Reading the interface between a minibinder and cold shock protein CspA

The surface that the binder covered on CspA, a cold shock protein from Alphaproteobacteria, was mostly an open face of beta strands. Aromatic side chains lay exposed across it, and lysines, arginines and acidic residues lined the neighboring strands and loops. The binder was a helical miniprotein of 81 residues.

Target sequence: MANGVVKWFNTTKGFGFIAPESGGKDIFVHISAVERAGLTGLADNQQVTFDVESGRDGRESASNIALA

Starting binder sequence: HLSRDEITDRFGAVMQVVLSIQKKGGMSEEDAAELDRAARRAARRLSRAQRRVMRRFVRHFRRKGISRRQMDEYHDELVAA

Co-folded model of the target and the binder:
């Protein structure tokens, strides 16, 4: 579980990025993960908690998103 | 034919690397290699037209950086291709 701040999220395009509190790369977030959390979108600068999922091809994305 | 969601995920993987490089303020040889690997990985099972859009996105970034607005425009073009 990680903490971060929503850098930006585009509801129309269906994606955005979270800046982790720990630093490092911004983390991709797809609208499907946001919808699974019961949300319709994320506001710029919203504090969130999330997990980082890694794919076999090195892709990382946010999951288990919750407002903090 | 990949879904819009799958295309968005592929584009997102490349954008993650692009944003990381922009955050540093410069592109090392290793950064360029990482970007190339990420773009190649994301291009698997994309159509020829979609791969063309992806290559133009990477080239645009390398030449003059890329804005959030431009990322959105490339995403639209990739989905439409």
């Amino acid at each position: 579980m990680a903490n971060g701040v929503v850098k930006w999220f585009n509801t129309t395009k269906g994606f955005g990025f979270i800046a982790p509190e720990s630093g490092g790369k911004d983390i991709f977030v797809h609208i499907s993960a946001v919808e699974r959390a019961g949300l319709t979108g994320l506001a710029d600068n919203q504090q969130v908690t999330f997990d980082v999922e890694s794919g076999r091809d090195g892709r990382e994305s946010a999951s288990n998103i919750a407002l903090a | 034919h990949l879904s819009r969601d799958e295309i968005t995920d592929r584009f997102g993987a490349v954008m993650q690397v692009v944003l990381s490089i922009q955050k540093k303020g410069g592109m090392s040889e290793e950064d360029a290699a990482e970007l190339d690997r990420a773009a190649r990985r994301a291009a698997r099972r994309l159509s020829r037209a979609q791969r063309r859009v992806m290559r133009r996105f990477v080239r645009h970034f390398r030449r003059k950086g890329i804005s959030r607005r431009q990322m959105d425009e490339y995403h639209d073009e990739l989905v439409a291709a």

All structures and effects on binding described here came from a predictive model, and none from an experiment. Each mutant was built on the best design so far and compared with it.

The first mutant was D9Y, in helix 1 of the binder. The starting design could not be placed on the target with confidence, so Asp9 had no contacts to describe. Predicted affinity increased greatly, and the mutant became the best design so far. Tyr9 lay against Phe28, His30 and Arg59 of the target. A broad ring can cover exposed aromatic side chains, whereas a carboxylate is costly to remove from water, and this probably gave the helix a definite place to settle.

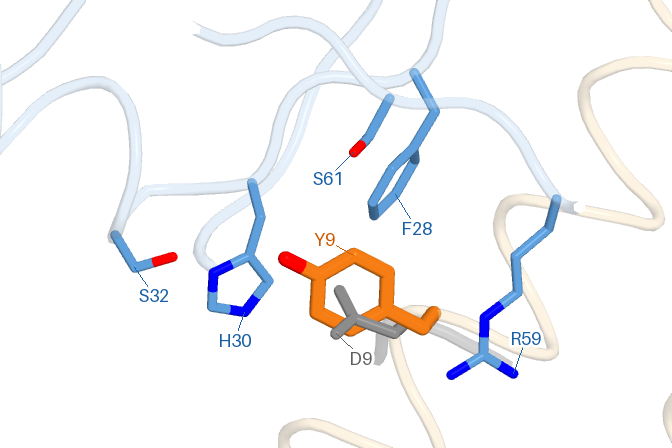
D9Y, with the old side chain in gray, the new one in orange, and target residues including Phe28, His30 and Arg59 in blue. Throughout, dashed lines are the polar contacts of just the one model drawn; a bond that most other predictions lack is treated as absent in the text.

In E6D+R44M+D72N, the binder's Glu6 had formed salt bridges with target Arg56 and Arg59, and its Arg44, in a loop, had grazed target Asp57. Asp72, in helix 4, had hydrogen bonded to Asn10 and rested against Lys13 of the target. The combination was computed to be unfavorable and was dropped. Asp6 and Met44 made no lasting contact, and Asn72 kept only Lys13. Binder Phe11 and Met15 also lost touch with target Phe15 and Trp8, respectively. Aspartate may have been too short to reach the arginines, although the changes could not be judged separately.

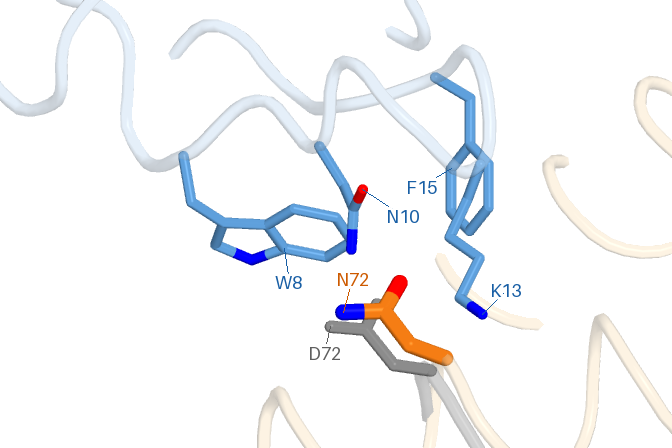
D72N, shown with target Trp8, Asn10, Lys13 and Phe15.

E6F replaced the same arginine-paired glutamate with an aromatic residue. This mutant was predicted to bind much worse. Phe6 found no stable partner, and the contacts of binder Phe11 with target Phe15 and binder Met15 with target Trp8 again disappeared. New contacts from binder Ala13 to target Arg59 and binder Gln16 to target Phe17 did not compensate. Together with the aspartate variant, this suggested that position 6 needed both a negative charge and enough reach.

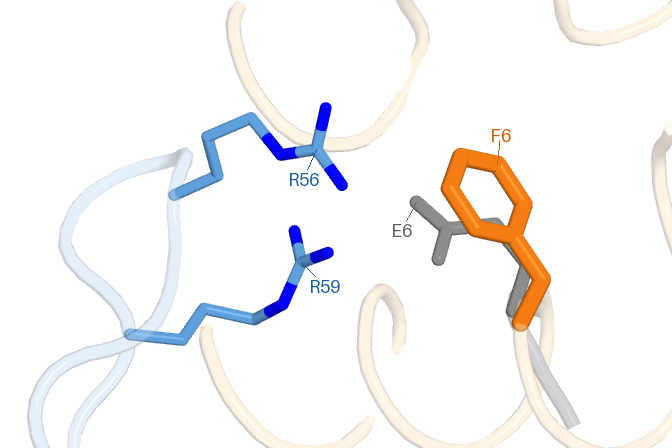
E6F, shown with target Arg56 and Arg59.

E34F altered helix 2, where Glu34 had made a salt bridge with target Lys25. By the score, it was far inferior. Phe34 did not engage the target, and binder Ser20 lost its contact with Lys25, while binder Gln16 gained one with target Phe17. Losing the charge pair may have contributed, but so may placing a large hydrophobic group where it had no target surface to cover.

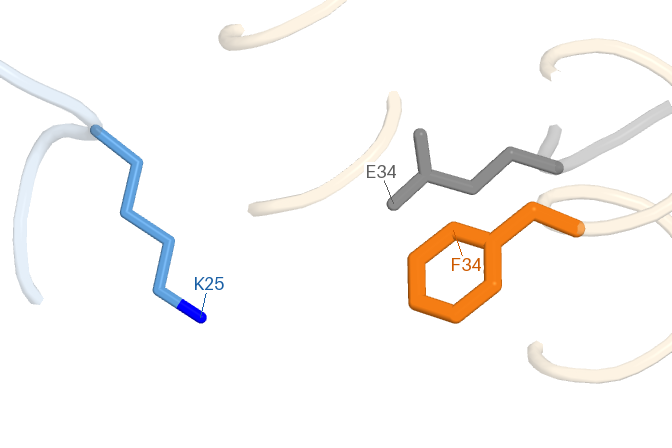
E34F, shown with target Lys25.

L19W+R68F+H75L involved helices 1 and 4. Leu19 had touched target Phe17, Arg68 had lain along target Trp8 while pairing with Asp44, and His75 had touched target Phe15. Predicted affinity decreased sharply, and the model no longer placed the binder reliably. Arginine can both stack on a ring and form a salt bridge, a double role that phenylalanine cannot fill, and tryptophan may have crowded position 19. Neither explanation could be tested within this combination.

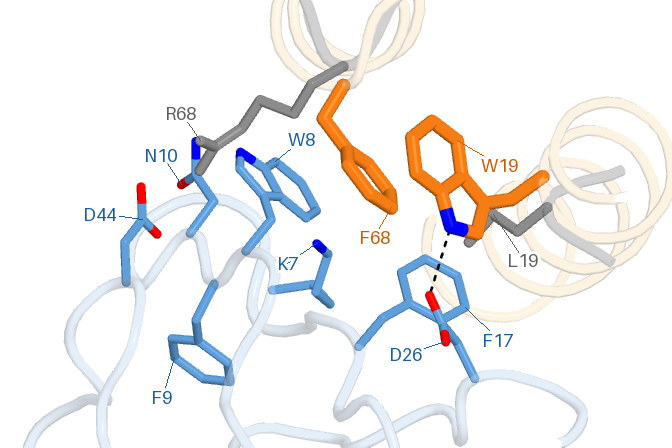
R68F and L19W, shown with target residues including Trp8, Phe17, Asp26 and Asp44.

R62K+R69E+D72L changed two arginines, in helices 3 and 4, that had no persistent contact with the target, along with the aspartate that had met target Asn10 and Lys13. The mutant was predicted to bind better, and all three changes were carried forward. Lys62 and Glu69 remained out of contact, while Leu72 nestled against Trp8, Lys13 and Phe15 of the target. Binder Tyr9 lost target Arg59, and binder Phe11 lost target Phe15. Leucine plausibly suited the rings and the hydrocarbon stem of the lysine, but the other changes made the binder less positive and could also have helped.

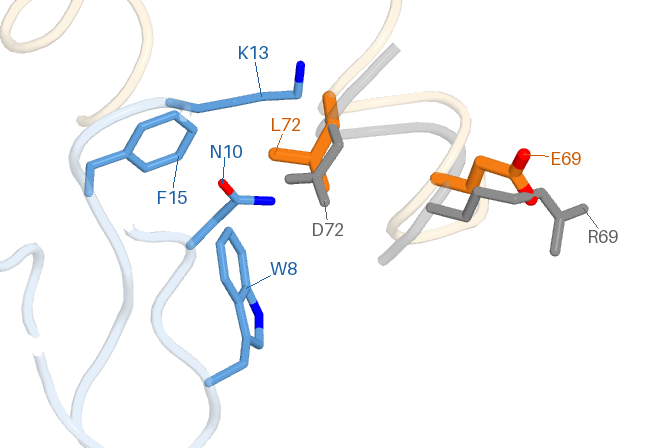
D72L and R69E, shown with target Trp8, Asn10, Lys13 and Phe15.

The next mutant was D5T+T8W+R41H. Binder Asp5 had leaned on target His30 and hydrogen bonded to it, Thr8 had sat against target Phe15, Phe28 and His30, and Arg41 had brushed target Asp57. These changes were computed to be strongly unfavorable, and no trustworthy arrangement of the complex remained. Tryptophan may have been too large for the space that threonine occupied among the rings, although the simultaneous loss of Asp5 or Arg41 could have mattered too.

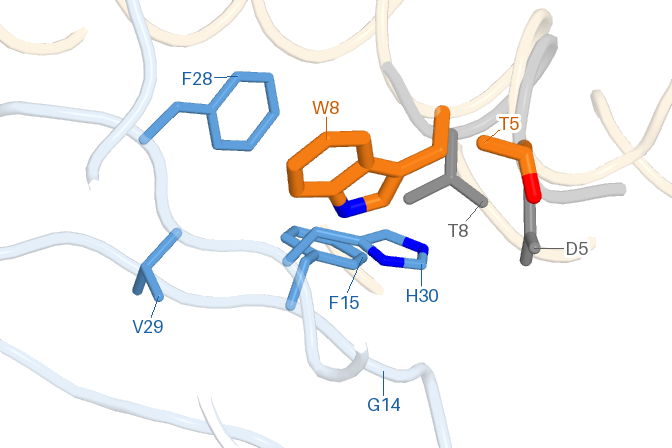
T8W and D5T, shown with target residues including Phe15, Phe28 and His30.

M15A shortened a helix 1 side chain that had stretched across Trp8, Phe15 and Phe17 of the target. It was superior by the score and became the best design so far. Ala15 touched only Phe17, but contacts appeared elsewhere: binder Phe11 with target Phe15, binder Gln16 with target Phe17, and binder Met71 with target Trp8. Removing bulk probably let the surrounding residues seat themselves better. The salt bridge from binder Glu34 to target Lys25 vanished despite the improvement, so its loss alone was unlikely to explain the earlier E34F result.

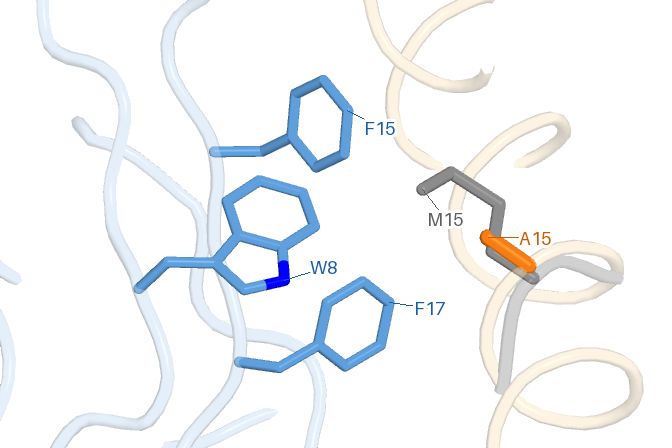
M15A, shown with target Trp8, Phe15 and Phe17.

Before Y9M+K23A+M71F, binder Tyr9 had covered target Phe28 and His30, and Met71 had touched target Trp8. Binder Lys23 had hydrogen bonded to the backbone of target Gly24 and formed a salt bridge with Asp26. Predicted affinity decreased steeply. Met9 retained the partners of the tyrosine, but Ala23 and Phe71 made no consistent contact, and binder Asp5 lost its hydrogen bond to target His30. With polar and nonpolar interactions disappearing together, this mutant could not show which loss mattered most.

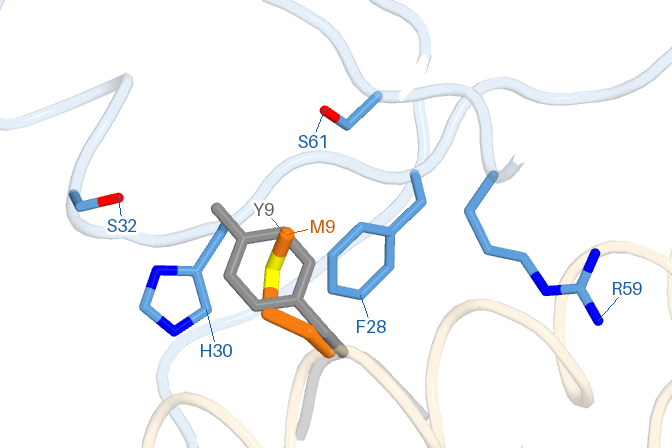
Y9M, shown with target residues including Phe28, His30 and Arg59.

Y9W+L19H+H75Q changed the tyrosine over target Phe28 and His30, the leucine beside target Phe17, and the histidine that by then touched target Lys13 and Phe15. The result was far inferior by the score, yet each new residue found partners on the target. Trp9 added Ser61 to Phe28 and His30. His19 hydrogen bonded to Trp8 and Asp26 and lay against Phe17 and Asp26, while Gln75 touched Phe15 and hydrogen bonded to the backbone of Lys13. Elsewhere, binder Ser20 met target Lys25, but binder Asp5 lost its hydrogen bond to target His30 and binder Glu6 its salt bridge to target Arg59. The new hydrogen bonds may merely have replaced bonds to water while the start of helix 1 loosened.

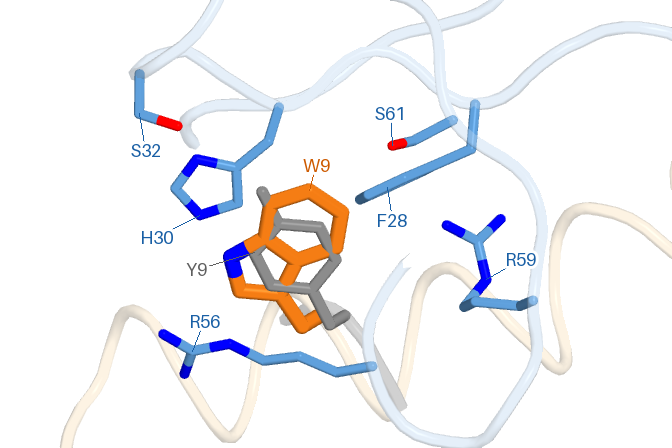
Y9W, shown with target residues including Phe28, His30, Arg59 and Ser61.

A13D put a negative charge where binder Ala13 had rested against target Arg59. The mutant was predicted to bind worse. Asp13 kept the contact and added a salt bridge to Arg59, and binder Glu34 paired with target Lys25 again, so the contacts did not explain the outcome. One possibility was that stripping water from the aspartate, together with its poorer fit to a helix, cost more than the salt bridge returned.

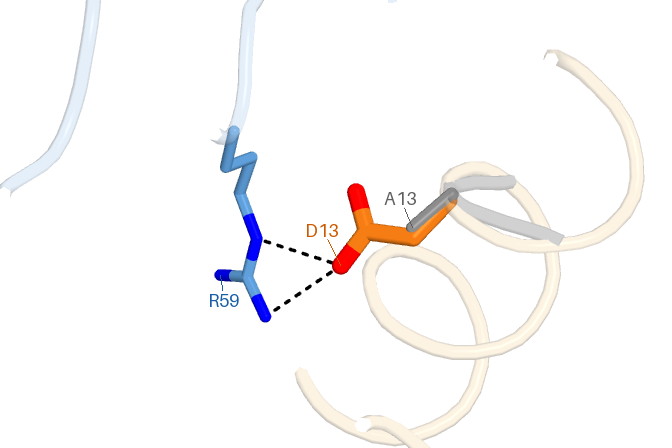
A13D, shown with target Arg59.

M71F was then made alone, replacing the methionine that touched target Trp8. It was computed to be highly unfavorable. Phe71 again failed to hold any target residue, although binder Ser20 and Glu34 both engaged target Lys25. A flexible methionine can mold itself to a tryptophan, whereas a rigid ring may not have fitted between the helices and the target. This change was therefore enough to account for a large decline in Y9M+K23A+M71F, leaving the effects of the other two unresolved.

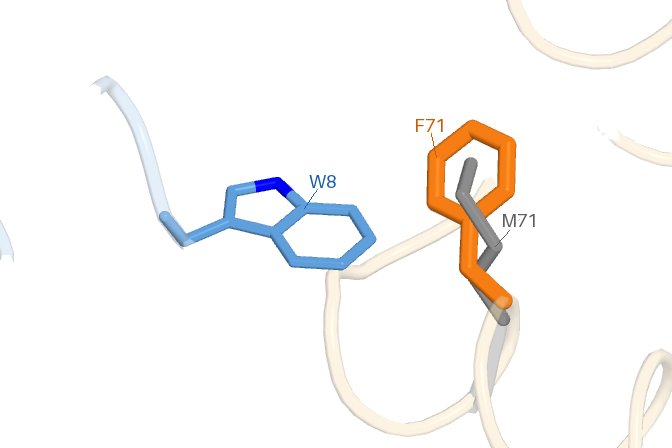
M71F, shown with target Trp8.

H75Y exchanged one ring for another at the position touching target Lys13 and Phe15. Predicted affinity was essentially unchanged, and His75 was retained. Tyr75 kept both partners, and binder Ser20 gained target Lys25. Some packing was lost, between binder Asp5 and target His30, binder Met71 and target Trp8, and binder Leu72 and target Asn10. Either ring seemed able to serve here. Since the Met71 contact could go without an evident penalty, M71F had probably done more than remove it.

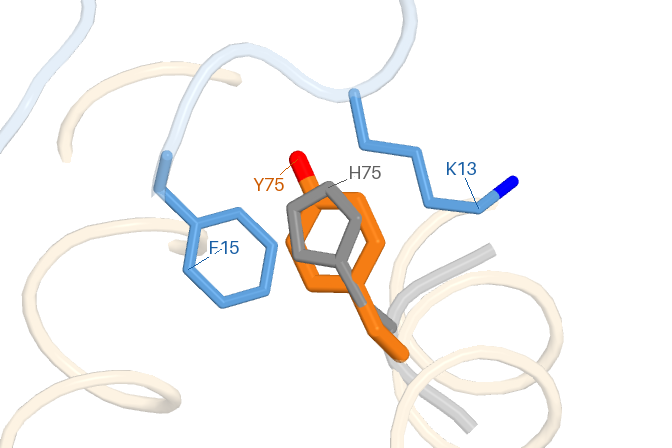
H75Y, shown with target Lys13 and Phe15.

Q16D changed a glutamine that had lain against target Phe17 and Lys25 and hydrogen bonded to the backbone of target Asp26. The mutant was predicted to bind far worse. Asp16 kept only Phe17, and binder Met71 parted from target Trp8. Aspartate is shorter and has no amide with which to donate a hydrogen bond, and it likely brought an unwelcome charge next to a phenyl ring and an acidic residue.

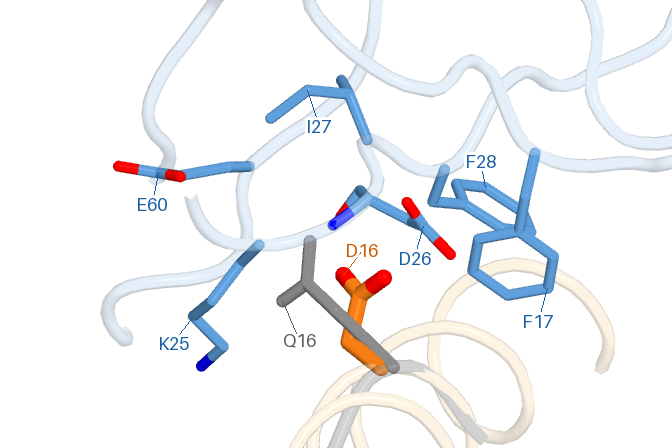
Q16D, shown with target residues including Phe17, Lys25 and Asp26.

G12E added a side chain where binder Gly12 had only skimmed target Phe17 and Phe28. Predicted affinity decreased greatly, and the position of the binder became uncertain. The faint contacts of the glycine probably understated its role: having no side chain may have let the helix lie close to the rings, with no room for a large, charged glutamate.

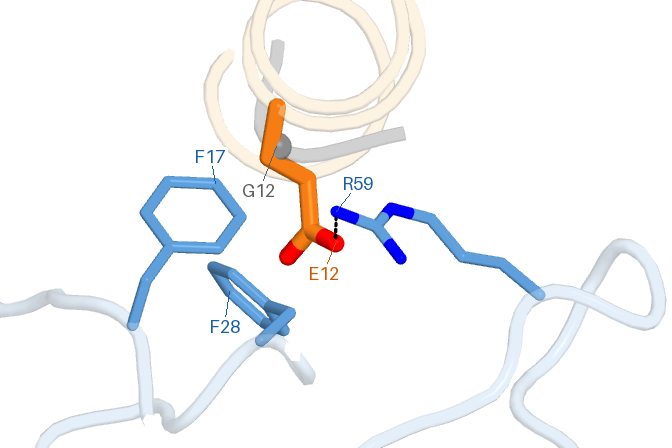
G12E, shown with target Phe17, Phe28 and Arg59.

In T8N+Y9G+R45Q, binder Thr8 had touched target Phe15, Phe28 and His30, Tyr9 had shared Phe28 and His30, and Arg45, in a loop, had made no regular contact. The mutant was much inferior by the score and could not be confidently docked. Glycine removed the ring that had first given the binder a defined position, and asparagine made its neighbor more polar. Both plausibly weakened the hold on the aromatic face, though no change was isolated.

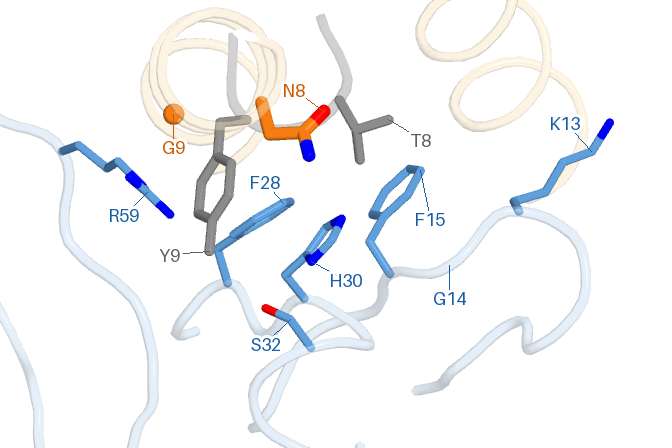
T8N and Y9G, shown with target residues including Phe15, Phe28 and His30.

The best design overall was therefore the one reached with M15A, carrying D9Y+M15A+R62K+R69E+D72L. It was predicted to bind far better than the starting design, with a confidently modelled interface.

Final binder sequence: HLSRDEITYRFGAVAQVVLSIQKKGGMSEEDAAELDRAARRAARRLSRAQRRVMRRFVRHFKRKGISREQMLEYHDELVAA

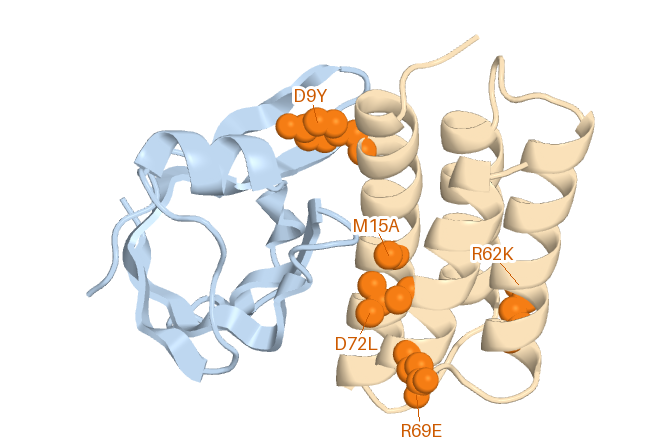
The final complex, with the target in pale blue, the binder in pale orange, and side chains that differ from the start as orange spheres.

The predictions favored a binder that covered the target's aromatic face with helices 1 and 4. On helix 1, that meant tyrosine at position 9 over target Phe28 and His30, with compact neighbors: glycine at 12, alanine at 13 and 15, and probably threonine at 8. Phe11 and Leu19 completed the cover over target Phe15 and Phe17. On helix 4, the favored arrangement placed Arg68, a flexible Met71 and a nonpolar Leu72 around target Trp8, with histidine or tyrosine at 75 against target Lys13 and Phe15.

Around the rim, the predictions favored glutamate at binder position 6 for target Arg56 and Arg59, and glutamine at 16 for the backbone of target Asp26. The final design also paired its Asp5, Lys23, Arg68 and Asp76 with target His30, Asp26, Asp44 and Lys13, respectively, though none of these was tested alone. The changes to avoid were acidic residues at binder positions 12, 13 and 16, and phenylalanine at 6, 34 and 71. Overall, the model preferred a close fit over the rings to extra bulk or additional polar contacts.